Mutating an antibody Fv against a VapC family toxin

The surface covered by this antibody combines a helical, largely hydrophobic patch with a rim of loops rich in acidic residues. It belongs to a VapC family toxin from a type II toxin-antitoxin system of Roseobacteraceae. All structures and binding outcomes described here were computed, and none was measured.

Target sequence: MTHLIDTVEIFRIVGGVEDGDPLLEAIKEVSQNGKLFISVVSHGEILSQIERVPDEALRKTASQNYKQLIASIGSTRLVSFDSPVAAKWATLTSQFSAEDYPDASSEAIMVAATAEYFGYTLICQEEGWHKFLKDTKFLYV

Starting Fv: VH: QVQLQESGPGLVKPSETLSLTCAVSGYSISNFKQVGWIRQPPGKGLEWIGSIYNKRSKFYNPSLKSRVTISVDTSKNQFSLKLSSVTAADTAVYYCAGQESLNQLFDNWGQGTLVTVSS VL: QSVLTQPPSVSAAPGQKVTISCSGSSSKNSDFVVSWYQQLPGTAPKRLIYDNSNRPSGIPDRFSGSKSGTSATLGITGLQTGDEADYYCGTLFFYSISVFGGGTKLEIK

Modelled complex:
Amino acid sequence: MTHLIDTVEIFRIVGGVEDGDPLLEAIKEVSQNGKLFISVVSHGEILSQIERVPDEALRKTASQNYKQLIASIGSTRLVSFDSPVAAKWATLTSQFSAEDYPDASSEAIMVAATAEYFGYTLICQEEGWHKFLKDTKFLYV
Amino acid sequence: QVQLQESGPGLVKPSETLSLTCAVSGYSISNFKQVGWIRQPPGKGLEWIGSIYNKRSKFYNPSLKSRVTISVDTSKNQFSLKLSSVTAADTAVYYCAGQESLNQLFDNWGQGTLVTVSS
Amino acid sequence: QSVLTQPPSVSAAPGQKVTISCSGSSSKNSDFVVSWYQQLPGTAPKRLIYDNSNRPSGIPDRFSGSKSGTSATLGITGLQTGDEADYYCGTLFFYSISVFGGGTKLEIK
Repeated sequence: MTHLIDTVEIFRIVGGVEDGDPLLEAIKEVSQNGKLFISVVSHGEILSQIERVPDEALRKTASQNYKQLIASIGSTRLVSFDSPVAAKWATLTSQFSAEDYPDASSEAIMVAATAEYFGYTLICQEEGWHKFLKDTKFLYV
Repeated sequence: QVQLQESGPGLVKPSETLSLTCAVSGYSISNFKQVGWIRQPPGKGLEWIGSIYNKRSKFYNPSLKSRVTISVDTSKNQFSLKLSSVTAADTAVYYCAGQESLNQLFDNWGQGTLVTVSS
Repeated sequence: QSVLTQPPSVSAAPGQKVTISCSGSSSKNSDFVVSWYQQLPGTAPKRLIYDNSNRPSGIPDRFSGSKSGTSATLGITGLQTGDEADYYCGTLFFYSISVFGGGTKLEIK
């Protein structure tokens, strides 16, 4: 069973969830029984925010937490956003209005499109706009 | 209308545990993206204490992390703060707050309760 | 000091305009999102602006927010004596860590 972790969940890990947090337990279980991937879209967003945090201590802690996550899953588990995934993204983006679903950002939909195209199960929080992702599999945390 | 209300003792002795509860009405606590606690020492600014994100994940201000516990009781529509080993420096107005939207900061606040740490 | 830097105080006459800045201490800040709060004496903070520039329902349009370069700005026009308050910027890092600026006292002279 192959999973993709959504950007918001990666941000929560970077921010320093407590040991025993259900998110960390889910990631542990998934990794023992299969593969866990991170989208390059998520990777870019995480690195960009870390570089722009004004507080040095917070930036260092966030960087360390992210390095630990990457080490635990392996650097080869970064999934590219290529032409076929971009086509999937374009189809999905046409189904949402930013006015009606402000949490369905272009980047959020890019990650969902990656999961749908590769058949990965998306580890995420449930959102109202997920009802439009009929071919996407979810593990809600 | 969404309302948040802090409750608990207004006076706490040094070295004891400060304990507060926030009751939420007019909105299900399960629908907040986060609920949290902010304090304000007399004459000073706002200091975030900690939050529970999505009812589960806990995040604390690093300066307080060793002394703070925040918990939620969805069946009572309440959440709570415990701050252990208090000193006079912990005297402050304590606010509870909720955040409805993912990329927005706290949009619903309680009225605040003064907690004084004194012998 | 605070992660978000605000001037300690600003002042202006009734009917005038004022701006209050909020900036990160040491890096580019083009990607973080700012909210603004008004705290009248003896009251809880009230959100004036979210998502850099959006007003919640019920907030007069004389309150405005913008973000340019490394700084966010709260603008208040048509100042009234009732605007005398403390003003805070705040942000959420990593959908988990909440941070407030040090606050700005607005005096109406």

Numbering runs sequentially along each chain rather than following an antibody scheme. Antibody residues carry HC or LC, for heavy or light chain, and unprefixed residues belong to the target.

In the starting model, the third LC loop lay across the helices around Phe11, Val53 and Leu58, while the second HC loop covered Arg12 and reached Gln125 and Val141. Each mutant was built on the best design so far, the working design, and compared with it.

For HC S57I, the binding call was much weaker than for the starting design. HC Ser57 had hydrogen-bonded to both Arg12 and Asp21. The mutant gave no reliable pose, so its contacts are unknown, but isoleucine has no hydroxyl and would probably crowd these charged partners with a branched hydrocarbon.

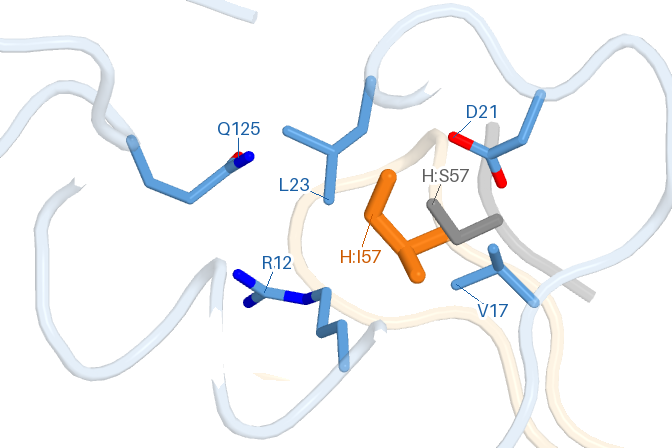
HC S57I is shown with target Arg12, Asp21 and their neighbours, the old side chain in gray, the new one in orange and target residues in blue. Dashes in these pictures mark polar contacts in a single prediction; the text counts only contacts that most of the models share.

The LC I97E change seemed to hurt predicted binding badly. LC Ile97 had rested against Leu58, and again the complex could not be modelled with confidence. Putting a carboxylate beside a leucine plausibly costs both the hydrophobic contact and some of the water the charge needs.

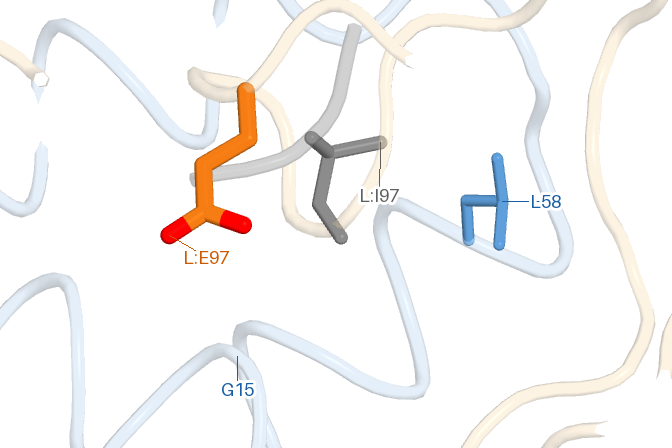
LC I97E is shown with target Gly15 and Leu58.

According to the prediction, HC Y53E bound about as well as the working design. The tyrosine had packed against Arg12 and Gln125; glutamate left Gln125 but stayed on Arg12 and added a salt bridge to it. Elsewhere, HC Arg56 met Gln125 but came close to the like charge of Arg12, and LC Ile97 reached Gly15. The HC Lys33 bridge to Glu127, the HC Leu102 contact with Asp103 and the LC Phe94 backbone hydrogen bond to Gln49 all disappeared. Gains and losses apparently cancelled, and the mutation was not kept.

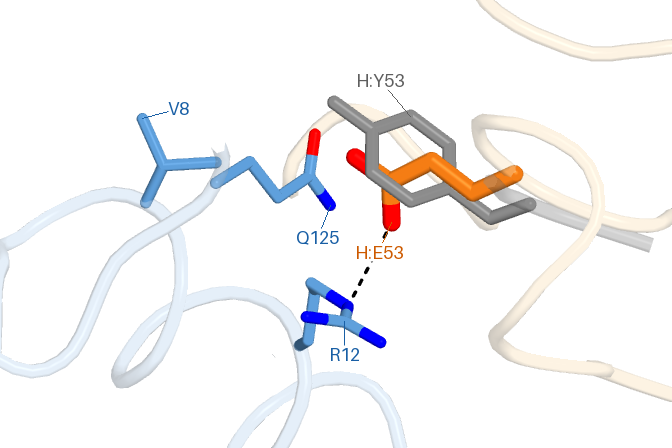
HC Y53E is shown with target Val8, Arg12 and Gln125.

From what the model said, HC Y60T likely had no real effect on binding. Tyrosine and threonine both only grazed Glu18, as suits a position at the edge of the site. LC Ile97 picked up a contact with Gly15, but the working design stayed as it was.

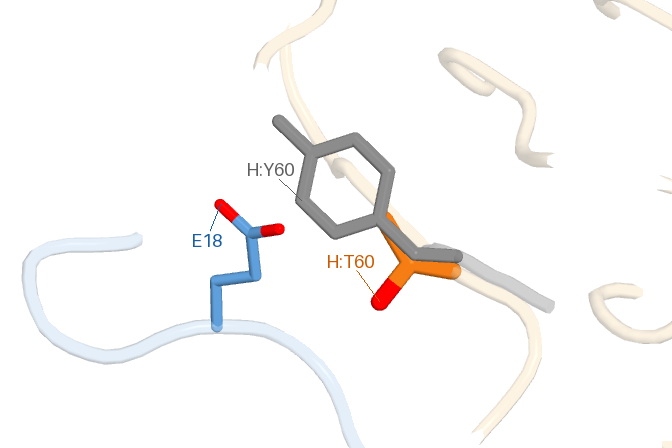
HC Y60T is shown with target Glu18.

Modelled in complex, LC S27T was seemingly no different as a binder, and was set aside. Neither side chain made a lasting contact with the target, so the extra methyl had little to act on. The LC Phe94 backbone hydrogen bond to Gln49 dropped out without evident cost.

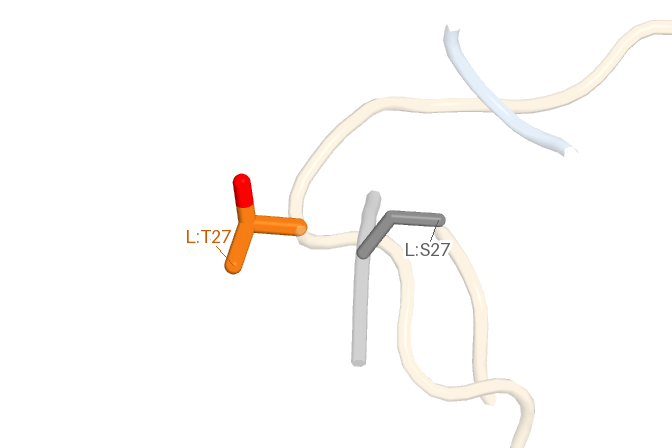
LC S27T is shown with the old binder laid onto the new pose and no target residue near enough to draw.

For HC L102K + LC S27E + LC F94N, predicted binding fell sharply, and no trustworthy pose emerged. HC Leu102 had lain against Asp103, and LC Ser27 had been clear of the target. LC Phe94, however, had been nested among Phe11, Val14, Gly15, Gln49, Ile50, Val53, Leu58 and Ala62. A small polar amide would fill that pocket poorly, making it the leading suspect, although the three mutations were not separated.

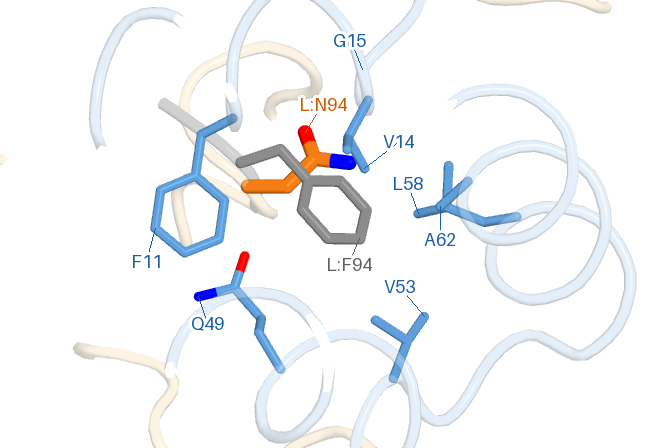
LC F94N, from the mutant laid onto the earlier design's pose, is shown with target residues including Phe11, Val53 and Leu58.

The HC F59W + LC D31E + LC F94E combination also seemed to hurt badly in the calculation, leaving the pose uncertain. HC Phe59 had covered Arg12, Gly15, Gly16 and Val17, and LC Asp31 had formed a salt bridge with Arg52. Both replacements kept the chemical character while adding size. Glutamate in place of LC Phe94 offered a charge to a hydrophobic pocket and is the likeliest culprit, though the others may have contributed.

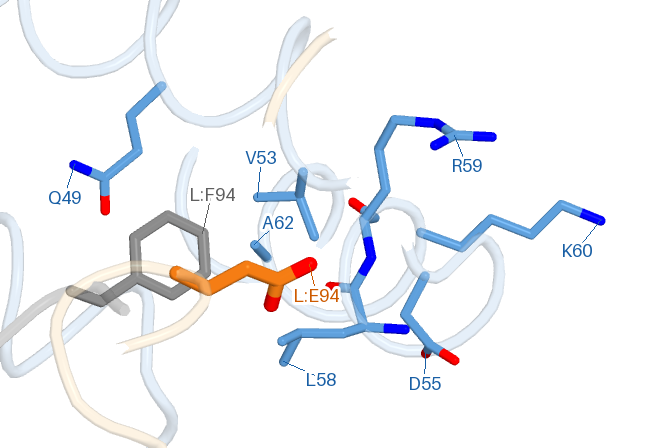
LC F94E, from the mutant laid onto the earlier design's pose, is shown with target residues including Gln49, Val53, Leu58 and Ala62.

According to the prediction, HC Y53F + HC R56K + HC S101R bound better, and it became the working design. Without the hydroxyl, HC Phe53 kept Arg12 and exchanged polar Gln125 for hydrophobic Val8. HC Lys56 preserved the arginine's packing on Val141 and its hydrogen bond to that residue's backbone. HC Arg101 reached Pro102, where serine had made no steady contact. The new packing could explain the gain, but no single mutation can be credited.

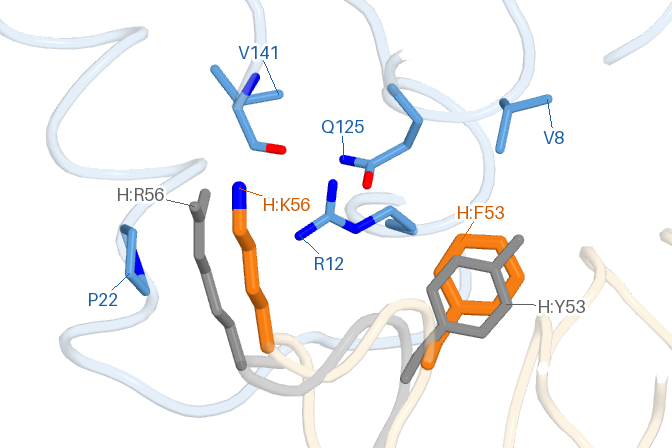
HC R56K and HC Y53F are shown with target Val8, Arg12, Pro22, Gln125 and Val141.

From what the model said, HC Y60R likely left binding about the same. Arginine turned the glancing contact with Glu18 into a salt bridge, and HC Lys56 gained Pro22. Against that, HC Lys33 lost a bridge it had by then formed with Asp103, HC Phe53 left Val8, and HC Ser57 lost its hydrogen bond to Arg12. An exposed ion pair was perhaps worth no more than what it disturbed, and the mutation was dropped.

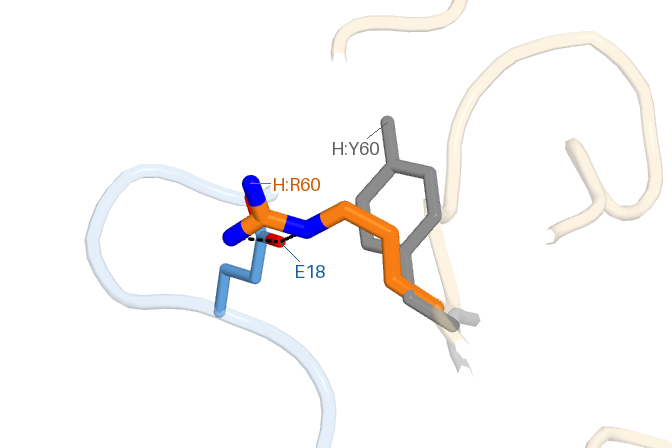
HC Y60R is shown with target Glu18.

Modelled in complex, HC K33R was seemingly a stronger binder, and was carried forward. Lysine and arginine both bridged Asp103 and Glu127, so the partners alone do not explain the gain. The broad guanidinium group may engage two carboxylates with better geometry than a single amino group can.

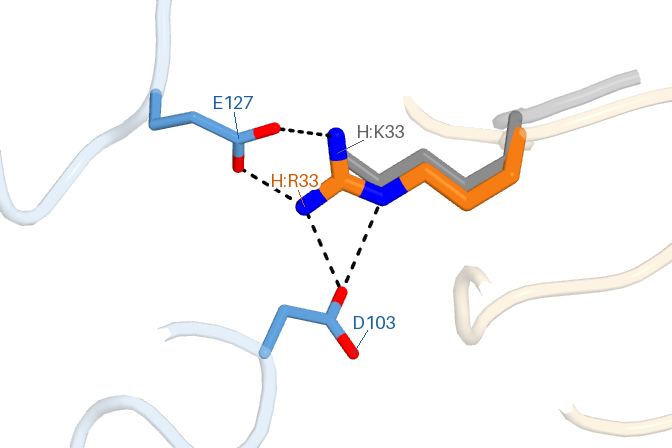
HC K33R is shown with target Asp103 and Glu127.

For LC S96V, the binding call improved, and the valine joined the working design. Serine had just brushed Gly15, whereas valine lightly touched Phe11 and Arg12 as well, although HC Leu102 lost its contact with Asp103. A small hydrophobic group may suit the edge of this helical patch, but such faint contacts make that explanation tentative.

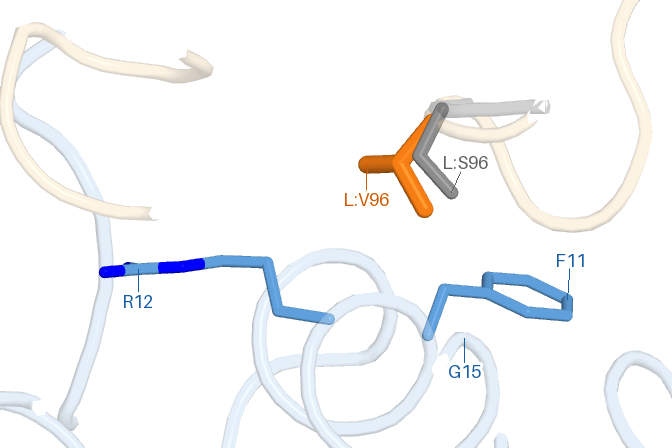
LC S96V is shown with target Phe11, Arg12 and Gly15.

The HC Q99R + LC F93W change seemed to help predicted binding, and both mutations were kept. HC residue 99 made no steady target contact before or after. LC Trp93 lay on Val53, Pro54 and Leu58, just as the phenylalanine had. The larger ring may cover them more fully, but an indirect contribution from the arginine cannot be excluded.

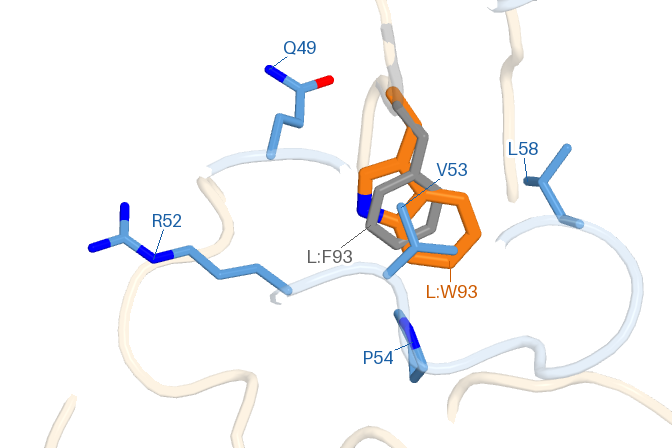
LC F93W is shown with target Val53, Pro54, Leu58 and their neighbours.

According to the prediction, LC F94M bound worse than the working design and was discarded. Methionine retained Phe11, Val53 and Ala62 but gave up Val14, Gln49, Ile50 and Leu58, along with the backbone hydrogen bond to Gln49. LC Asp31 also stopped packing against Arg52, while HC Lys58 gained Glu18. Hydrophobicity alone was apparently not enough; the pocket seems to favor the breadth of a ring.

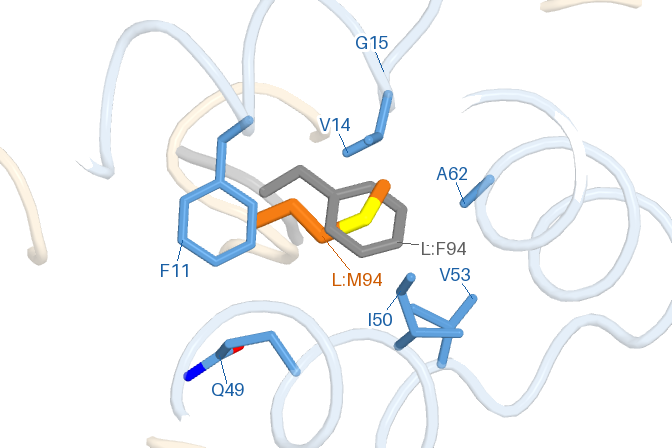
LC F94M is shown with target residues including Phe11, Val14, Ile50, Val53 and Ala62.

From what the model said, HC F53L + LC D31H likely diminished binding severely, so neither mutation was kept. HC Leu53 held on to Arg12 but no longer reached Val8. LC His31 barely met Arg52, where aspartate had both packed and formed a salt bridge. Since HC position 53 had tolerated glutamate on an earlier background, the lost ion pair is the more suspicious change, but neither was tested alone.

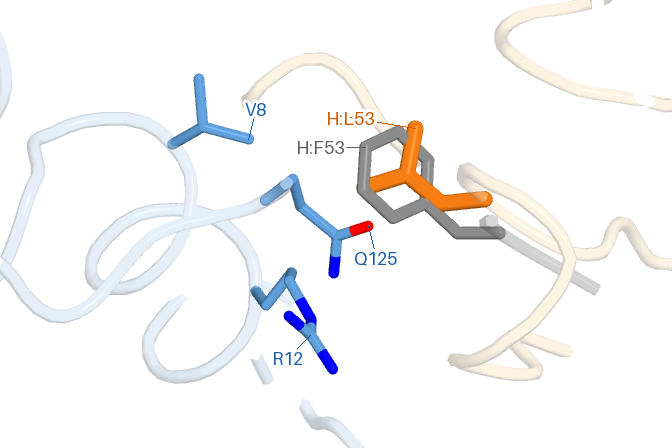
HC F53L is shown with target Val8, Arg12 and Gln125.

The best design overall therefore carried HC K33R + HC Y53F + HC R56K + HC Q99R + HC S101R + LC F93W + LC S96V. It was predicted to bind far better than the starting Fv, with a confidently modelled interface.

Final Fv: VH: QVQLQESGPGLVKPSETLSLTCAVSGYSISNFRQVGWIRQPPGKGLEWIGSIFNKKSKFYNPSLKSRVTISVDTSKNQFSLKLSSVTAADTAVYYCAGRERLNQLFDNWGQGTLVTVSS VL: QSVLTQPPSVSAAPGQKVTISCSGSSSKNSDFVVSWYQQLPGTAPKRLIYDNSNRPSGIPDRFSGSKSGTSATLGITGLQTGDEADYYCGTLWFYVISVFGGGTKLEIK

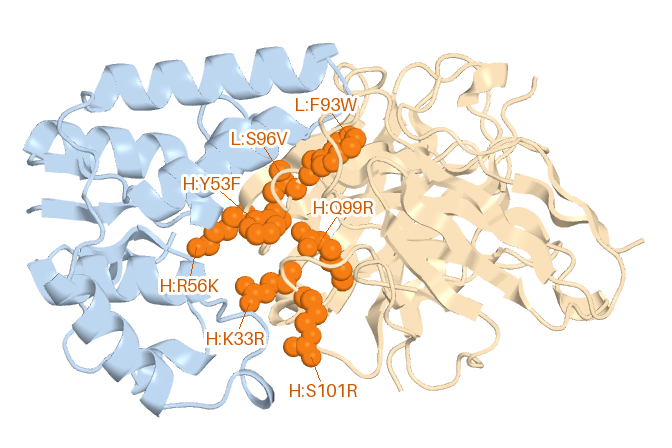
The whole final complex is shown with the target in pale blue, the binder in pale orange and side chains that differ from the start as orange spheres.

For this target, the predictions favor aromatic side chains on the hydrophobic patch: LC Phe94 in the pocket between Phe11 and Leu58, LC Trp93 over Val53 and Pro54, and LC Tyr95 on Val8 and Phe11, with aliphatic residues at LC positions 96 and 97. Around Arg12, the best model used rings at HC positions 53 and 59 and the small hydroxyl of HC Ser57. At the rim, the predictions favor complementary charges, with HC Arg33 between Asp103 and Glu127 and LC Asp31 opposite Arg52. They argue against bulky hydrocarbon at HC position 57, an acid at LC position 97, and trading the LC Phe94 ring for a flexible or, probably, a polar side chain. Added salt bridges to Arg12 or Glu18 brought no predicted gain when existing contacts were lost along the way.